# A minibinder for a Tenacibaculum soleae GIY-YIG domain protein

A leucine on an exposed β-strand marked this site on the GIY-YIG domain-containing protein of Tenacibaculum soleae. The starting 93-residue minibinder paired a strand with its backbone and reached onto the surrounding helices and loops.

Target: MKLLKIAISEVVNEGKKFVLDENNLISYDEFLLLKSTLFKDRGVVYFIFVEKELKYIGKSKGKNFKQRMRNHFITKNKKTASKLDKIRKEINAGKKVNLSFLLTEKESFRSVIEDELILWFKDKYELWNQQKG

Starting binder: MNYEIIKKPGGRIIEIIFKEKINGKKKGVLYIDKTEYKKDPETGIIESPIFIRITIKDEKGKPVPMSFAIIASPKTEKEVDELIKKIIEEILN

Predicted starting complex, target first:
């Protein structure tokens, strides 16, 4: 157990570096070029940036990831327009919105990775993530 | 798709040289950089998760915006190799 906790901390540290590297940012159009087979059966932790500034950290099952990104970037459906209506608003204001993501080979890891990264980044950026249920 | 796999000294970095375009984009190099991991020297069992960063570079070595990472828990070197091949196939197909 102790060794596993240390190893998780090490991969979370690599995740922090990945998020901070602007070379990892892709557009939604570039995201669409990736095949669904890359995501299937994996977990996803994804990051939304406005003008290269981190604004949101989310998670998804891989099978749902493409639809979730479509809901964030394209769909104006009222049921899904909650907190990520902000993406549409930023785009309409002429701002550049990008994403990046990490995959977890085991889907269940996505929750722990998302939680650790939200905890670390929430003090450094004004995230859209809501803390209240 | 035609590609060559080149394992760099040290074992962290694997280059995959594409002889054809990837998803309609330039041919290039898929650069896989995995974290160092701890193994039991007697069993060969890998005792920690690993972070695998995947970067695609164009013909001139410039990163293109097609980078992502995978966190995984392979147990053996064979499983690491199988995972790498799986990732390559998922990117190329």
């Amino acid at each position: 157990m102790k060794l596993l906790k240390i190893a998780i901390s090490e991969v979370v540290n690599e995740g922090k570096k990945f998020v901070l590297d602007e070379n990892n940012l892709i557009s939604y159009d570039e995201f669409l070029l990736l095949k669904s087979t890359l995501f299937k059966d994996r977990g996803v932790v994804y990051f939304i940036f406005v003008e290269k500034e981190l604004k949101y950290i989310g998670k998804s099952k891989g099978k749902n990831f493409k639809q979730r990104m479509r809901n964030h970037f394209i769909t104006k459906n009222k049921k899904t327009a909650s907190k990520l209506d902000k993406i549409r608003k930023e785009i309409n204001a002429g701002k550049k919105v990008n994403l990046s993501f990490l995959l977890t080979e085991k889907e269940s890891f996505r929750s722990v990775i998302e939680d650790e990264l939200i905890l670390w980044f929430k003090d450094k950026y004004e995230l859209w993530n809501q803390q209240k249920g | 798709m035609n590609y060559e796999i080149i394992k760099k000294p040290g074992g962290r970095i694997i280059e995959i040289i594409f002889k054809e375009k990837i998803n309609g984009k330039k041919k290039g190099v898929l650069y896989i950089d995995k974290t160092e991991y701890k193994k039991d020297p007697e069993t060969g069992i890998i005792e920690s998760p690993i972070f695998i960063r995947i970067t695609i570079k164009d013909e001139k070595g410039k990163p293109v915006p097609m980078s992502f990472a995978i966190i995984a828990s392979p147990k053996t070197e064979k499983e690491v190799d199988e995972l790498i091949k799986k990732i390559i196939e998922e990117i190329l197909n």

All structures and binding outcomes here were computed, and none was measured. Each variant was built on the template, the best design up to that point, and compared with it. Substitutions always refer to the binder.

## F51Y+R53K

Binder strand residue F51 lay against target E14, G15, F18 and L102, while R53 bonded to target D21 and N24. Predicted association was disfavored relative to the template. K53 kept both polar links, but Y51 touched only E14, suggesting that the added hydroxyl fitted this largely nonpolar patch poorly.

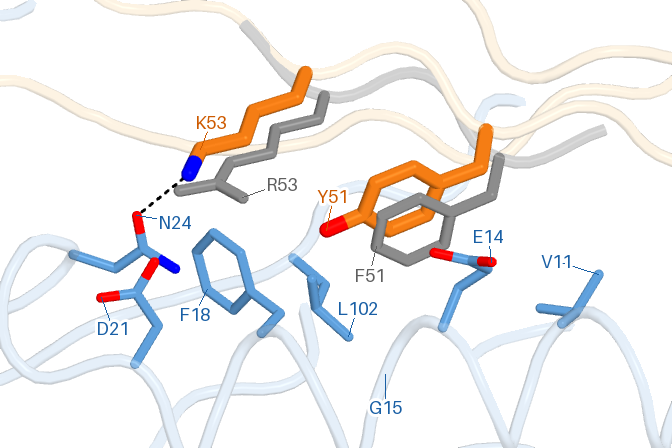
F51Y+R53K near target E14, F18, D21 and N24, with old side chains gray, new ones orange and target residues blue. These views use one predicted model apiece and draw its polar contacts as dashes; the text counts only contacts that most of the models share.

## N23M+K38E+I70V

Binder N23 grazed target L33, K38 had no lasting partner, and I70 rested on target L103. The variant was predicted to bind about as well as the template, which stayed. M23 reached target L33 and L34, E38 remained free, and V70 still covered L103, so a slightly smaller aliphatic group seemed sufficient.

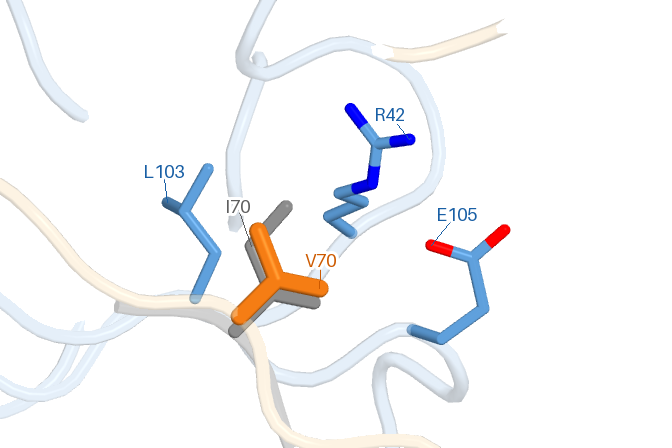
I70V beside target R42, L103 and E105.

## I70A+E90D

Binder I70 covered target L103; helical E90 touched target T37 and L38 and formed a salt bridge with R42. The pair weakened predicted binding. A70 hardly reached L103, and D90 kept the bridge but lost L38. Binder R53 and K86 also lost polar links. Both shorter side chains probably left hydrophobic surface uncovered.

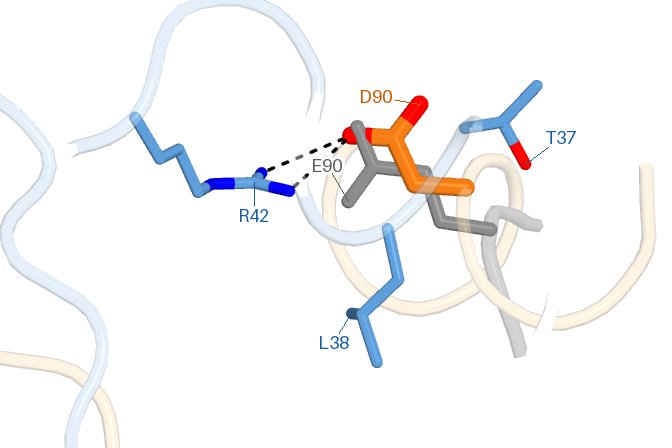
E90D beside target T37, L38 and R42.

## P63K+P65K

Binder loop residue P63 had no stable contact, and P65 sat against target E30. Predicted affinity rose above the template's, and this variant became the template. Neither lysine formed a salt bridge, but binder M66 gained target E30 and S67 hydrogen-bonded to target N24, while R53 lost its links. Removing the prolines may have let the strand settle, or positive charge may have suited the nearby acid.

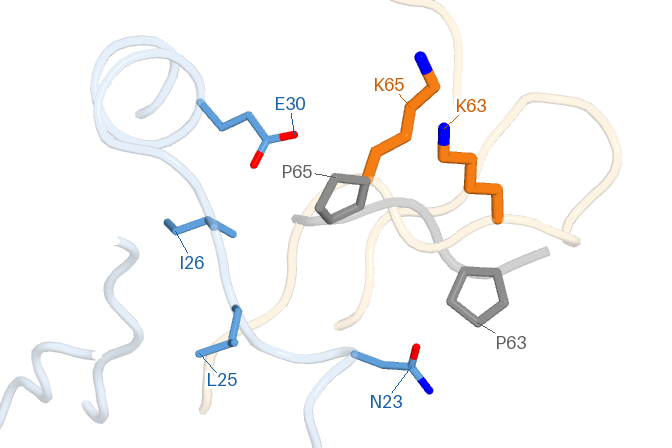
P63K+P65K near target I26 and E30.

## F51T+I70W

Binder F51 covered the target helix around G15, and I70 lay on target L103. Predicted association was strongly disfavored, and no reliable complex emerged. Threonine plausibly covered too little of the helix, while tryptophan may have crowded the paired strands.

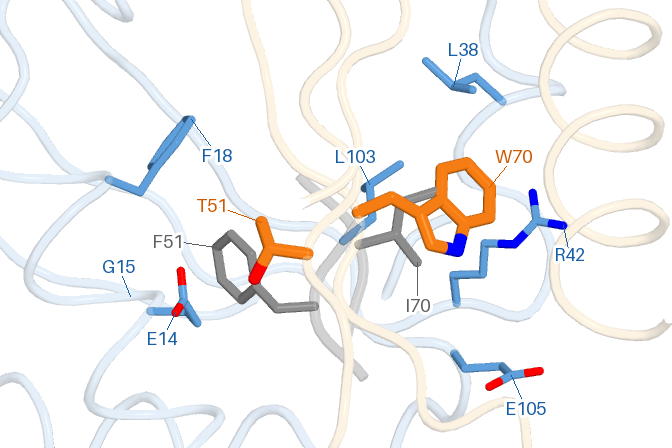
F51T+I70W with target E14, G15, F18 and L103.

## M66A+F68H+E90D

Binder M66 touched target E30 and L34, F68 nestled among target L38, F101 and L103, and E90 bridged to target R42. The variant was predicted to bind much worse. A66 only brushed target I26, H68 lost L103, and D90 kept the bridge without reaching L38. Smaller or more polar groups probably undermined the hydrophobic center of the interface.

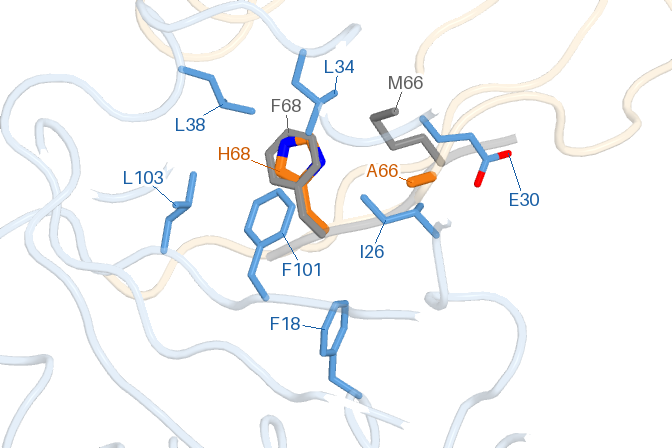
M66A+F68H among target L34, L38, F101 and L103.

## N23E+M66L

Binder N23 hydrogen-bonded to the backbone of target L33, and M66 touched target E30 and L34. The substitutions had little effect on predicted binding and were not kept. E23 lost the bond, while L66 met target I26 and L34. Leucine apparently supplied enough nonpolar bulk to replace methionine.

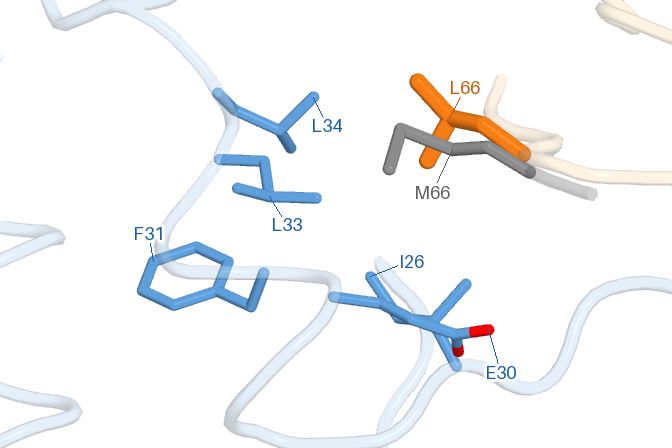
M66L near target I26, E30 and L34.

## S67Y+I70Y

Binder S67 hydrogen-bonded to target N24, and I70 contacted target L103. Predicted affinity fell far below the template's. Y67 left N24 for target L34, from which binder M66 was displaced, and Y70 spread across target R42, L103 and E105. The two rings probably forced the strand into a poorer position.

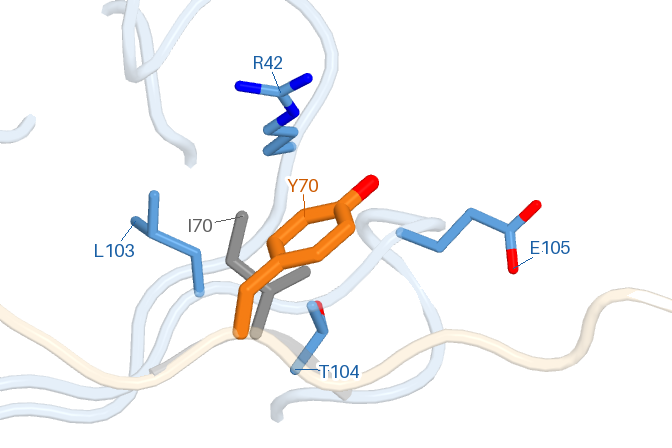
I70Y against target R42, L103 and E105.

## L83I+N93G

Binder helix residue L83 leaned on target E105, and terminal N93 bonded through its backbone to target K35. Predicted association was on par with the template, which remained in place. G93 kept that bond, which needed no side chain. I83 drew back from E105 and binder K86 lost its salt bridge there, perhaps offset by binder I70 reaching target R42 and E105.

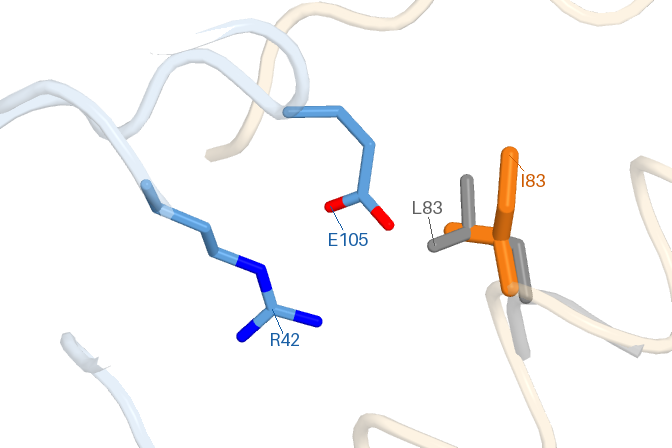
L83I near target R42 and E105.

## A69T+E90R+N93Q

Binder A69 touched target F18 and shared a backbone hydrogen bond with L103. Binder E90 paired with target R42, and N93 with target K35. The variant was predicted to bind worse. T69 kept the strand pairing and added target L102, and Q93 bonded to target T37. R90 placed a positive charge beside R42, the likeliest cost, although binder F51 also shifted.

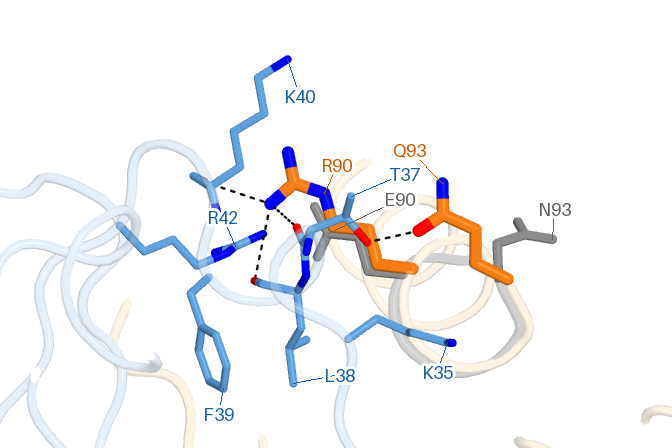
E90R+N93Q near target K35, T37, K40 and R42.

## P49D+A69K

Binder loop residue P49 sat on target A7, and A69 faced target F18. The pair sharply weakened predicted binding, leaving no dependable model of the complex. Both substitutions put charge against nonpolar surface, where shedding water would be costly.

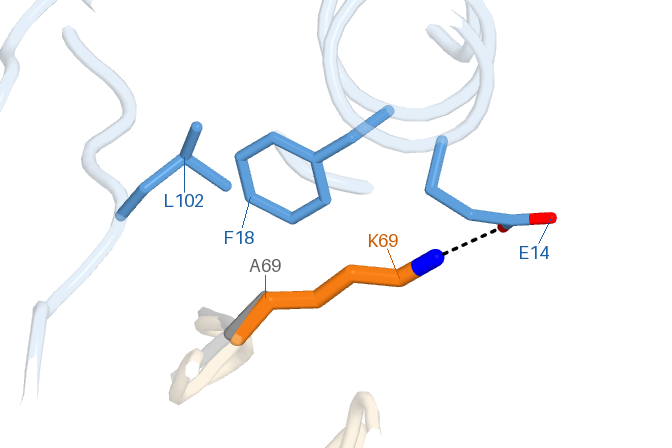
A69K with target E14, F18 and L102.

## S67A+A69I+S73D

Binder S67 bonded to target N24, A69 met target F18, and S73 skimmed target F109. Predicted affinity stayed about level, so the template was retained. A67 lost the hydrogen bond, I69 added target L102, and D73 formed a salt bridge with target K106, while binder F51 slid off target G15 and F18. Gains and losses may have cancelled, with position 69 accommodating a larger hydrophobic group.

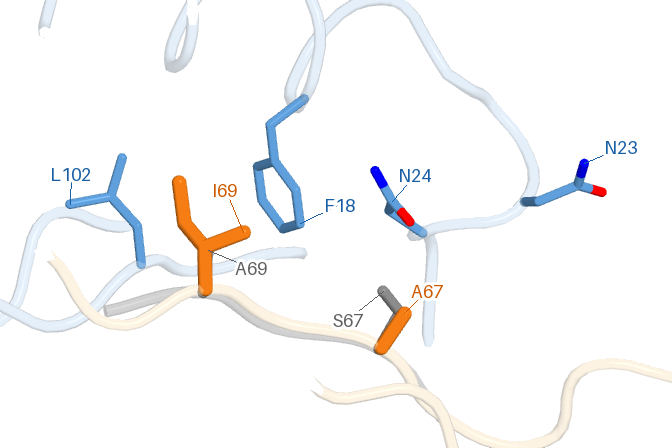
S67A+A69I near target F18, N24 and L102.

## K25F+I52L+I70L

Binder K25, in a loop, and I52, in a strand, made no lasting target contacts; I70 touched target L103. Predicted association was favored, and this variant became the template. F25 settled on target L33 and L34, L70 spanned target R42 and L103, and L52 stayed out of contact. Binder F68 also gained L34, although F51 lost target F18. Fuller burial of the target's leucines was a plausible cause, but no single substitution could be credited.

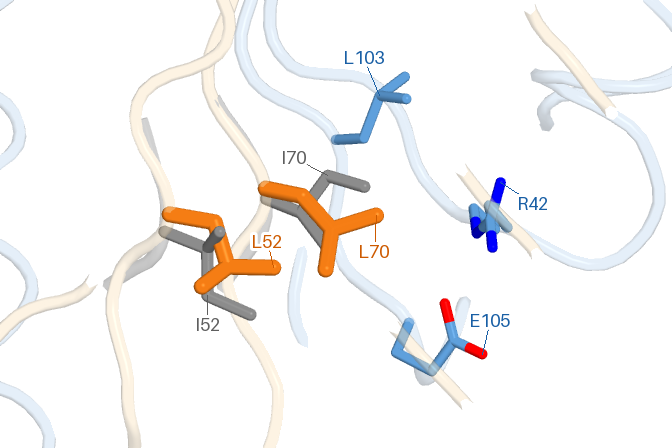
I52L+I70L with target R42, L103 and E105.

## F51A+F68L+A69D

Binder F51 lay on target E14 and G15, F68 on target L34, L38, F101 and L103, and A69 on target F18. The variant was predicted to bind far worse and had no well-defined placement. Losing two aromatic rings while setting a carboxylate against F18 probably disrupted both hydrophobic patches.

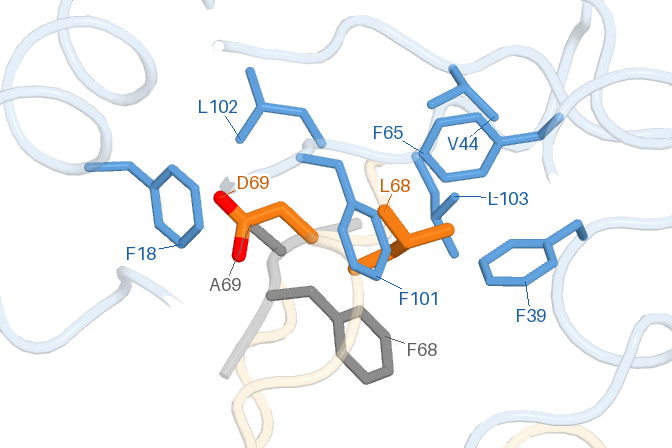
F68L+A69D, superimposed on the template's pose, with target F18, F101, L102 and L103.

## M66N+A69K+A72K

Binder M66 contacted target I26, E30 and L34, A69 faced target F18, and A72 abutted target E105. The substitutions greatly weakened predicted binding, and the complex could not be modelled reliably. Any attraction between K72 and E105 presumably failed to offset polar groups at two hydrophobic positions.

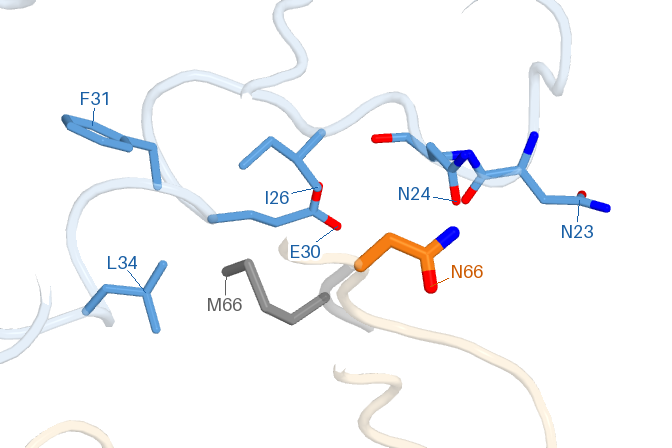
M66N, superimposed on the template's pose, with target I26, E30 and L34.

## K65R+E90K

Binder K65 lightly touched target E30, while E90 contacted target L38 and bridged to R42. Predicted affinity dropped far below the template's, with no trustworthy bound arrangement. Since R65 conserved charge, repulsion between K90 and R42 was the likelier cause, consistent with the E90R variant.

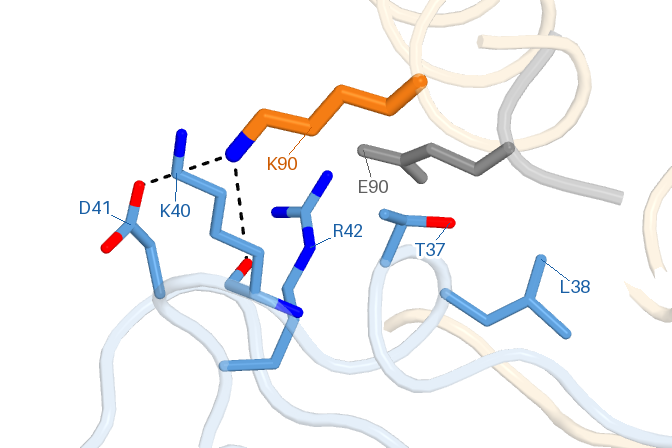
E90K near target L38, K40 and R42.

## The resulting design

The best design carried K25F+I52L+P63K+P65K+I70L. It was predicted to bind far better than the starting binder, with a confidently modelled interface.

Final binder: MNYEIIKKPGGRIIEIIFKEKINGFKKGVLYIDKTEYKKDPETGIIESPIFLRITIKDEKGKKVKMSFALIASPKTEKEVDELIKKIIEEILN

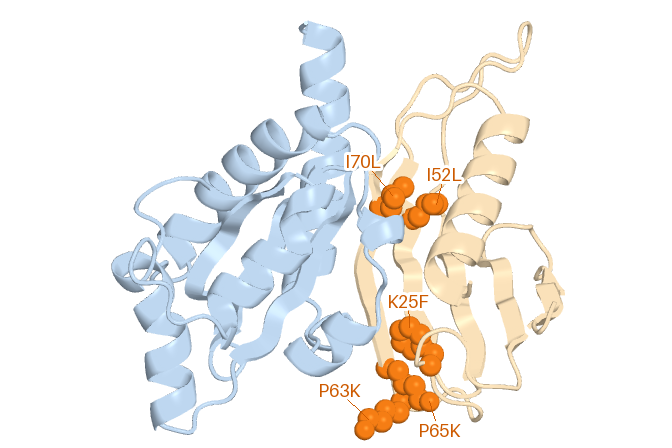
The whole final complex, with the target pale blue, the binder pale orange and side chains changed from the start as orange spheres.

## What the target wants

The predictions favored a binder strand pairing through positions 69 and 71 with the backbone of target L103 and E105, flanked by hydrophobic side chains. These were methionine or leucine at 66, phenylalanine at 68, alanine or isoleucine at 69, and a medium aliphatic residue at 70. Binder I71, never varied, covered target V11 and F109. Phenylalanine was preferred at 51 against the target helix, and appeared useful at 25 over target L33 and L34.

At the rim, the models favored glutamate at binder 90 opposite target R42, a small residue at 67, and lysines over prolines at 63 and 65. Variants with charge at 69, small or polar groups at 51 or 66, aromatics at 70, or a shorter or positive side chain at 90 fared worse in prediction. Because substitutions always came in groups, each of these preferences remained an inference.